The target is a bacterial DUF7689 domain-containing protein, possibly a single domain of the full chain.

Target sequence: MESLVEVFGGLDYEPCGNNGLESGFEKIALYERDGRFEHAALQTSTGRWRSKMGEGPVIEHPSPESLADGMYGNPTILMRRRRG

Starting minibinder sequence: QLFPPSDYSFRAFVKKALKIAKGSKRKRALGEKILFRLREAGEAEEVWEVSDDDLTVTLTTEKGEVTVSLEDFLKFVSQGLVPDPDTGKWSFFQ

All structures and effects described here are a model's predictions and have not been verified by experiment.

Q: Binder Glu43, in helix 2, only grazes target Arg50. What does the mutation Glu43Trp do to the starting design, which is the first baseline?

A: It is predicted to diminish binding sharply, and the baseline stays. The model can no longer place the binder with confidence. The faint original contact does not explain this, though a bulky indole may be hard to fit here.

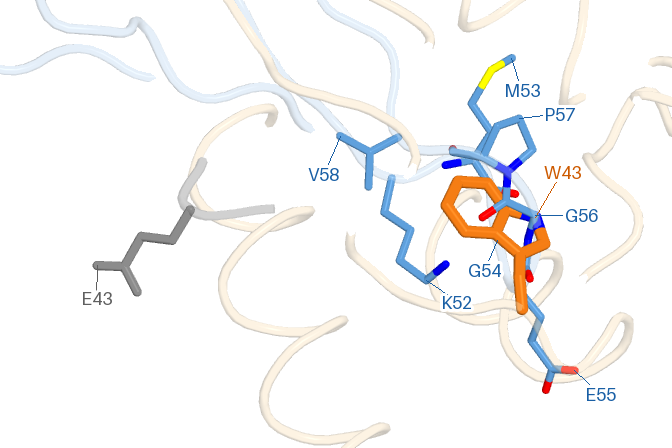
Glu43Trp overlaid on the baseline pose near target Lys52 through Val58, with the old side chain gray, the new one orange and target residues blue. Only one of the repeated predictions is pictured each time, with dashes for its possible hydrogen bonds; the description keeps to bonds found in a majority of the models.

Q: Binder Arg11, in helix 1, rests against target Phe37 and Glu38 and forms a salt bridge with Glu38. How does Arg11His fare?

A: The calculation is about indifferent, so Arg11 stays. Histidine gives up the salt bridge but still lies against both residues, suggesting that the charge pair is dispensable when the packing survives.

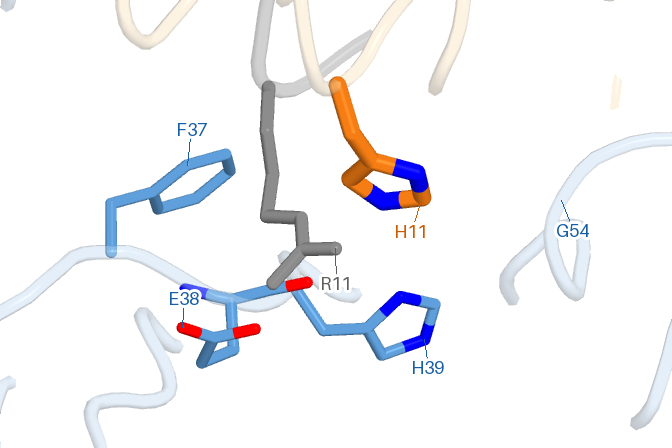
Arg11His with target Phe37, Glu38 and His39.

Q: Binder Ser6, in helix 1, brushes target Gly54, Glu55 and Tyr72. What follows from Ser6Trp?

A: Predicted binding is essentially unchanged, and the mutation is not kept. Tryptophan lies against target Met53, Gly54, Met71 and Tyr72, with a backbone hydrogen bond to Glu55. Binder Asp7 settles against target Gly54, while binder Arg11 leaves target Phe37. There seems to be room for a large ring, but extra contact need not bring a net gain.

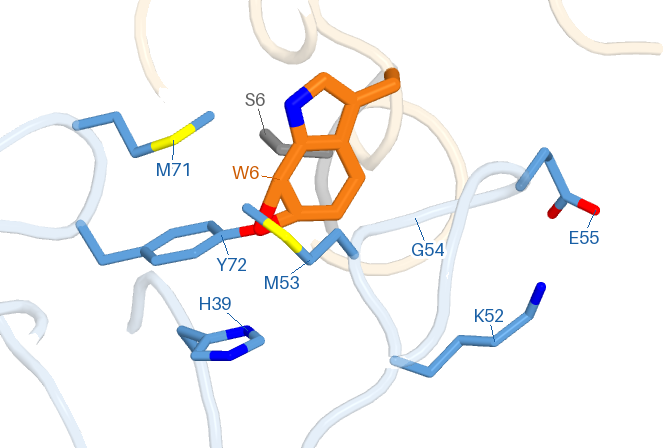
Ser6Trp with target Met53, Gly54, Glu55, Met71 and Tyr72.

Q: Binder Trp48, in strand 1, sits against target Pro57 and pairs its backbone with target Val58 and Glu60. What is the effect of Trp48Phe?

A: This variant is expected to be a stronger binder and becomes the baseline. Phenylalanine keeps the Pro57 contact and the strand pairing, while binder Ser78 loses touch with target Met71. These contacts do not explain the gain. Perhaps the smaller ring fits more easily while still offering proline an aromatic surface.

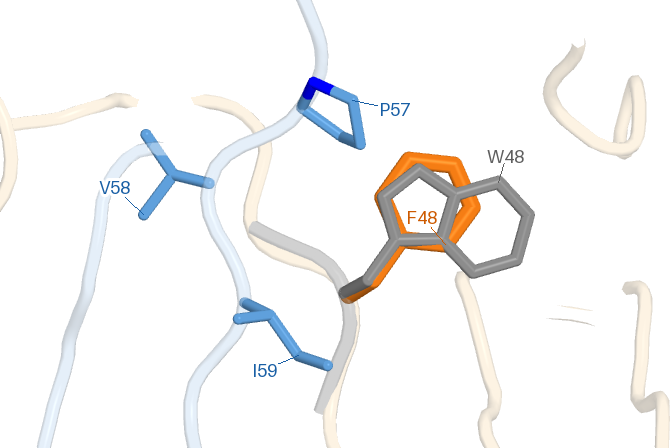
Trp48Phe with target Pro57, Val58 and Ile59.

Q: Binder Leu70, in helix 3, makes only slight contact with target Ile59 and Ser66. What happens with Leu70Phe?

A: The variant is much less likely to bind, by the model, and is set aside. No reliable binding arrangement emerges. The larger, stiffer side chain may crowd the binder's core or the adjoining interface.

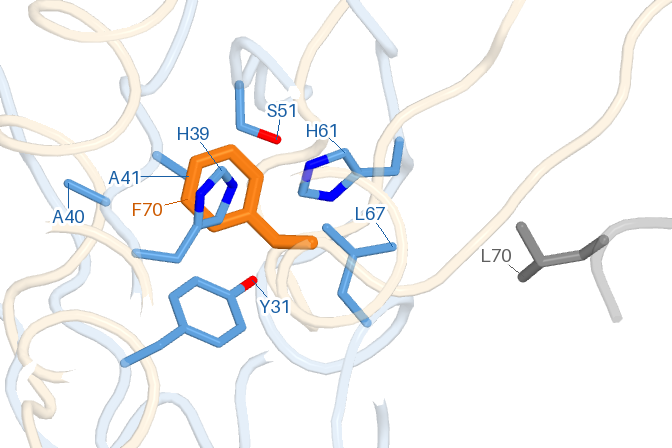
Leu70Phe overlaid on the baseline pose, with target residues including Tyr31, His61 and Leu67.

Q: Binder Leu30, in helix 2, lightly touches target Val7. How does Leu30Phe compare with the baseline?

A: The calculation strongly disfavors it, so leucine remains. The ring finds no lasting contact with the target. Binder Arg28 also comes away from target Leu11, and binder Phe93 from target Pro57. Such scattered losses suggest that the added bulk changes how the whole binder sits.

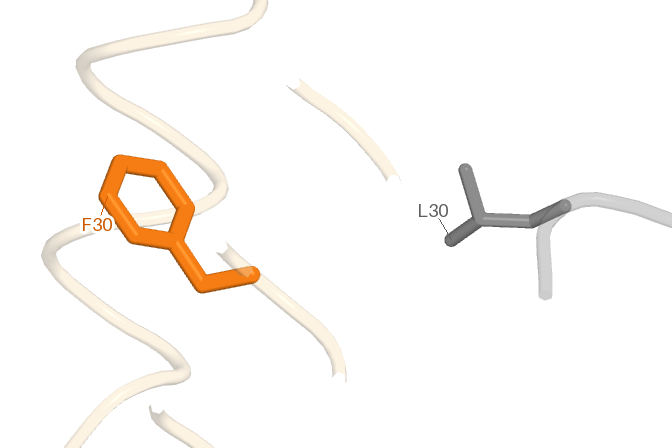
Leu30Phe with the old binder overlaid on the new pose and no target residue near enough to draw.

Q: Binder Asp7, in helix 1, skims target Glu38, His39, Gly54 and Tyr72. What comes of Asp7Asn?

A: A much weaker binder is expected, and Asp7 is retained. Asparagine holds no steady contact with the target, and binder Phe10 and Phe93 part from target Phe37 and Pro57, respectively. Since the two side chains are nearly the same size, the charge or hydrogen-bonding pattern of aspartate probably matters.

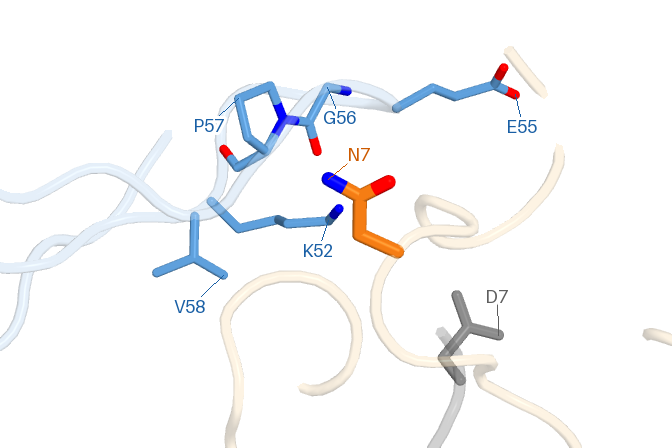
Asp7Asn with the old binder overlaid on the new pose, showing target Lys52 and Glu55 through Val58.

Q: Binder Glu46, in the loop before strand 1, is just within reach of target Val58. What does Glu46Gln do?

A: It is predicted to diminish binding greatly and is dropped. The model finds no dependable placement for the binder. A marginal contact with valine cannot account for that, so the reason is unclear.

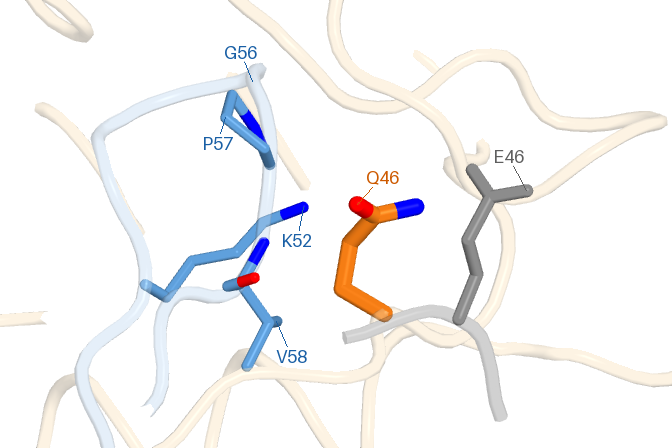
Glu46Gln overlaid on the baseline pose, with target Lys52, Pro57 and Val58.

Q: Binder Leu35, in helix 2, nestles against target Tyr13. How does Leu35Lys turn out?

A: By the model, this variant is far less likely to bind, so the baseline holds. How it would dock becomes uncertain. Lysine probably brings a charge into a patch that suits a hydrocarbon side chain, and stripping water from that charge would be costly.

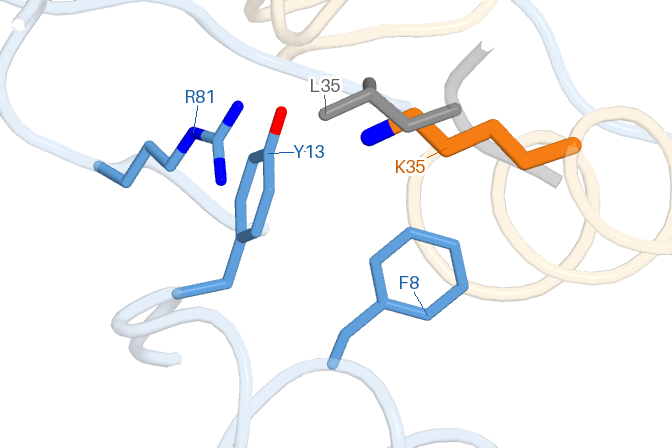
Leu35Lys overlaid on the baseline pose, with target Phe8, Tyr13 and Arg81.

Q: Binder Phe73, in helix 3, lies against target Met53, Pro57 and Ile59. What is the result of Phe73Thr?

A: The variant is expected to be a far weaker binder and is not adopted. Threonine only just reaches target Ile59. Binder Val50, Val82 and Phe93 also lose their packing on target Ile59, Pro57 and Glu55, respectively. A short polar side chain likely leaves a gap in this hydrophobic cluster and loosens its surroundings.

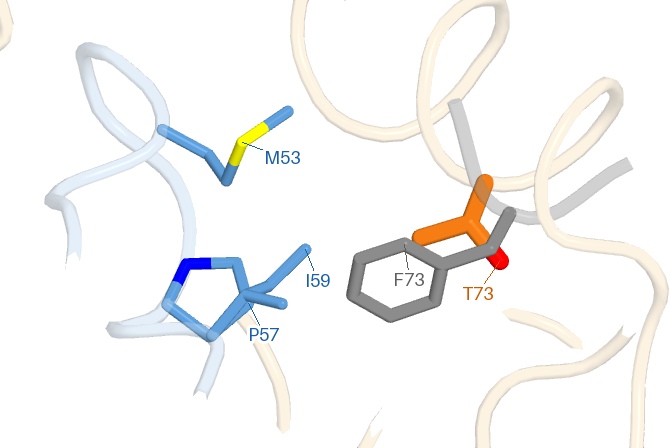
Phe73Thr with target Met53, Pro57 and Ile59.

Q: Binder Arg28, in helix 2, hydrogen-bonds to the backbone of target Gly10 and leans on target Leu11. What does the model make of Arg28Tyr?

A: The mutation is heavily disfavored by the calculation, and arginine stays. No trustworthy complex is obtained. A rigid phenol may be unable to reach the backbone carbonyl while lying along the leucine, as the long, flexible arginine can.

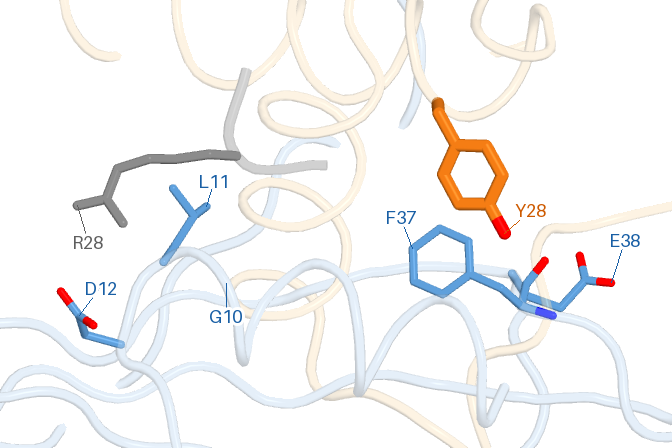
Arg28Tyr overlaid on the baseline pose, with target Gly10, Leu11 and Asp12.

Q: In the current baseline, binder Arg11 packs and forms a salt bridge with target Glu38, and lies near the similarly charged target Arg33. What about Arg11Asp?

A: Binding is predicted to diminish steeply, leaving the baseline as it is. Aspartate still touches target Glu38, but binder Phe10 loses target Phe37 and binder Arg28 loses target Leu11. Histidine was tolerated without a salt bridge, so the likelier trouble is a negative charge beside Glu38, perhaps compounded by the shorter side chain.

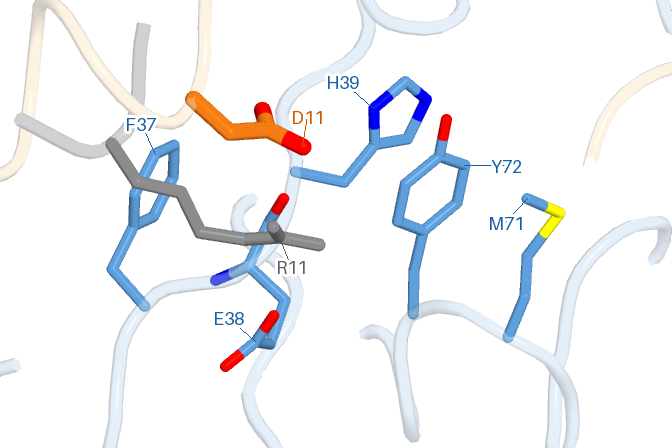
Arg11Asp with target Phe37, Glu38 and His39.

Q: Binder Glu49, in strand 1, sits close to target Glu60, which carries the same charge. What does Glu49Leu change?

A: The variant is about as likely to bind as the baseline, by the model, and is not carried forward. Leucine rests on target Glu60. Binder Asp7 gains a hydrogen bond to target Tyr72, and binder Leu18 and Leu38 meet target Leu4 and Ala41, respectively. The original repulsion may be mild, perhaps because water screens it.

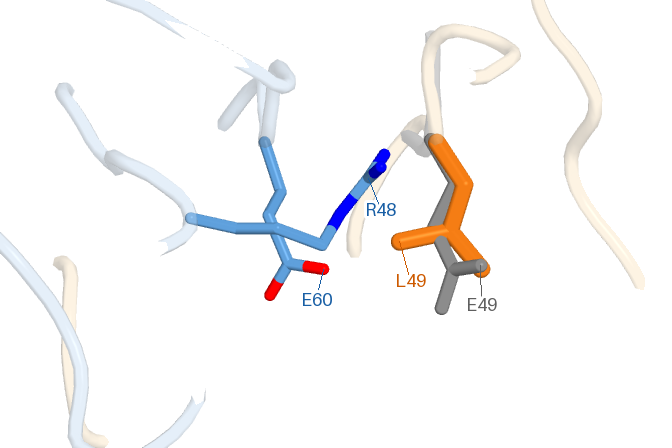
Glu49Leu with target Arg48 and Glu60.

Q: Binder Arg28 engages the target's Gly10 backbone and Leu11. How does Arg28Leu fare?

A: It is expected to make a much weaker binder and is discarded. The binder's position on the target is left unresolved. Leucine could in principle pack against Leu11, but its side chain cannot donate a hydrogen bond, so hydrophobic contact alone seems insufficient.

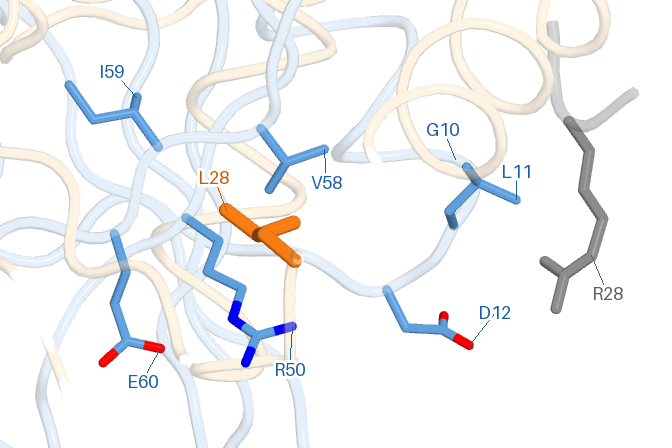
Arg28Leu overlaid on the baseline pose, with target residues including Gly10, Leu11 and Asp12.

Q: Binder Phe48 covers target Pro57 and pairs with the backbone of target Val58 and Glu60. What follows from Phe48Leu?

A: The calculation disfavors it by a wide margin, so phenylalanine stays. Leucine keeps those contacts, but binder Val77 and Val82 slip off target Pro57, and binder Val50 stops packing against target Glu60. Both aromatic residues do better here than leucine, suggesting that a flat ring helps organize the neighboring side chains.

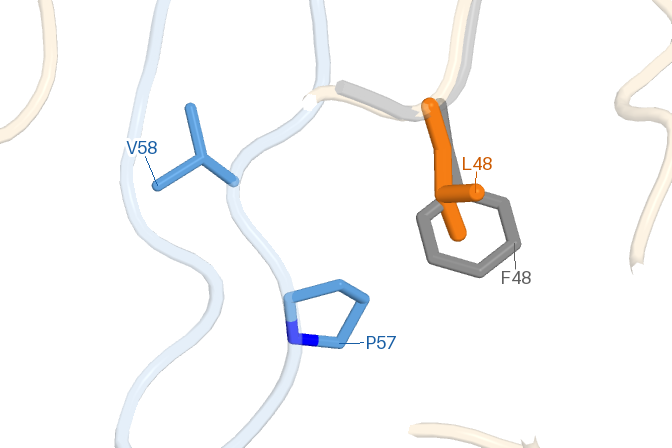
Phe48Leu with target Pro57 and Val58.

Q: What happens when Arg28Lys replaces the binder arginine that contacts target Gly10 and Leu11?

A: This variant is far less likely to bind, by the model, and the baseline is unchanged. It has no well-defined docking position. Positive charge alone appears inadequate, and arginine's extra reach and broad hydrogen-bonding guanidinium group may be what count.

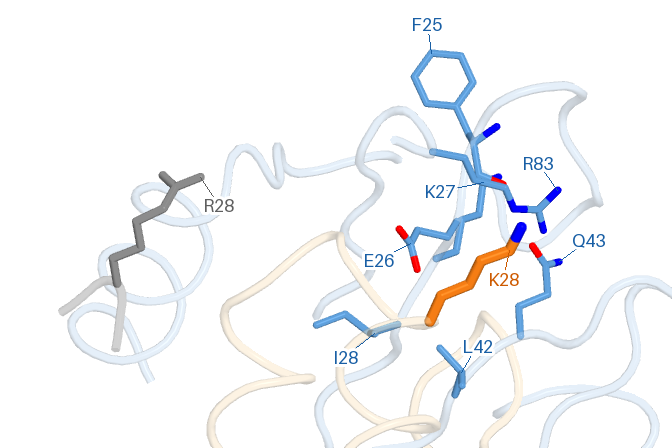
Arg28Lys overlaid on the baseline pose, with target residues including Glu26, Ile28 and Leu42.

Q: With binder Arg28 hydrogen-bonded to target Gly10 and resting on target Leu11, what does Arg28Phe do?

A: It is predicted to diminish binding severely and is not kept. The model cannot settle on a bound arrangement. Together with tyrosine, leucine and lysine, this suggests that the site relies on arginine's particular combination of length and hydrogen bonding.

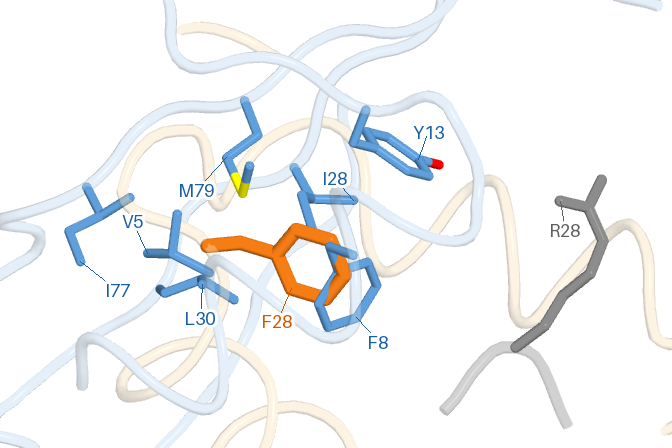
Arg28Phe overlaid on the baseline pose, with target residues including Val5, Phe8 and Tyr13.

Q: Binder Lys15, in helix 1, has no persistent contact with the target in the current baseline. What is the effect of Lys15Arg?

A: The mutation is predicted to boost binding and joins the baseline. Arginine forms a salt bridge with target Glu38, hydrogen-bonds to the backbone of target Phe37 and lies against target Arg36. Binder Leu18 and Leu38 also gain contact with target Leu4 and Ala41, although they do so with Glu49Leu too, for no net benefit. The arginine's own contacts are therefore the likelier cause, apparently outweighing the like charge of Arg36.

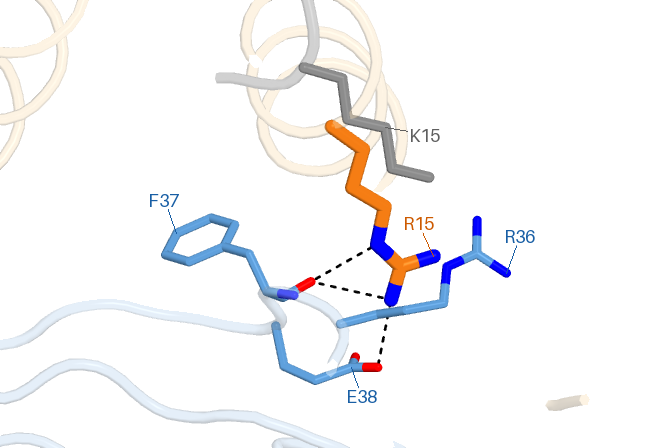
Lys15Arg with target Arg36, Phe37 and Glu38.

Q: Binder Val57, in strand 2, makes no lasting contact with the target. How does Val57Ile turn out?

A: A far weaker binder is expected, so valine remains. The model loses confidence in how the two proteins meet. Interface contacts offer no explanation, though the added carbon might disturb the binder's own packing.

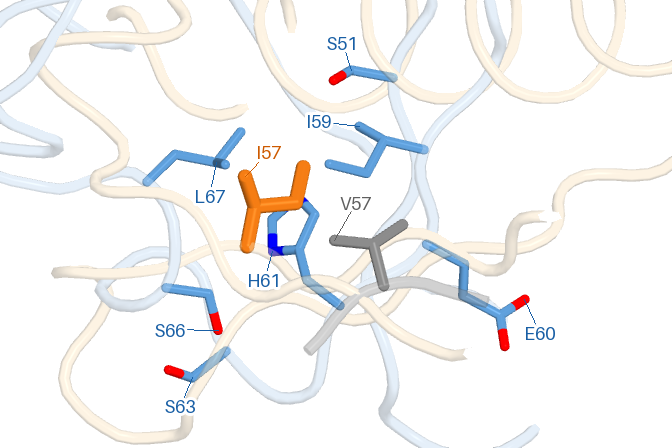
Val57Ile overlaid on the baseline pose, with target residues including Ile59, His61, Ser66 and Leu67.

The best design overall carries Trp48Phe + Lys15Arg. It is expected to be a much stronger binder than the starting design, and its interface is modelled with confidence.

Final sequence: QLFPPSDYSFRAFVRKALKIAKGSKRKRALGEKILFRLREAGEAEEVFEVSDDDLTVTLTTEKGEVTVSLEDFLKFVSQGLVPDPDTGKWSFFQ

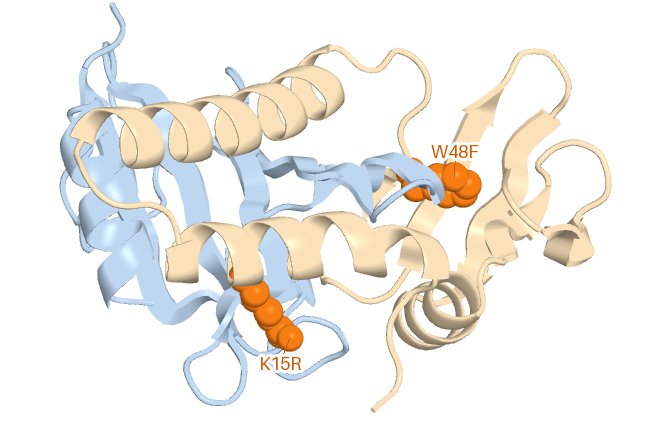
The whole final complex, with the target pale blue, the binder pale orange and the Trp48Phe + Lys15Arg side chains as orange spheres.

Against this target, the predictions favor a binder strand that pairs with the backbone of target Val58 and Glu60, through binder positions 48 and 50. Beside it, they favor a hydrophobic cluster around target Pro57, Ile59 and Met53. Phenylalanine is the best residue tried at binder position 48, and Phe73 far outperforms threonine. Binder Val77, Val82 and Phe93 complete this cluster.

On the binder's helices, the predictions favor arginine at position 15 to reach target Glu38 and the Phe37 backbone, with arginine or histidine at position 11 and aspartate at position 7, near target Gly54 and Tyr72. Position 35 suits a hydrophobic residue against target Phe8 and Tyr13. Arginine beside target Leu11 beats every replacement tried at binder position 28, although its hydrogen bond to target Gly10 is absent from the final model. Binder Arg39 and Asp52 form salt bridges with target Glu26 and Arg48, respectively, but their importance is untested.

The predictions argue against an acid at binder position 11, lysine at 35, and replacing Asp7 or Glu46 with their amides. They also disfavor the bulkier residues tried at binder positions 30, 43, 57 and 70, so a side chain that scarcely meets the target should not be assumed free to change.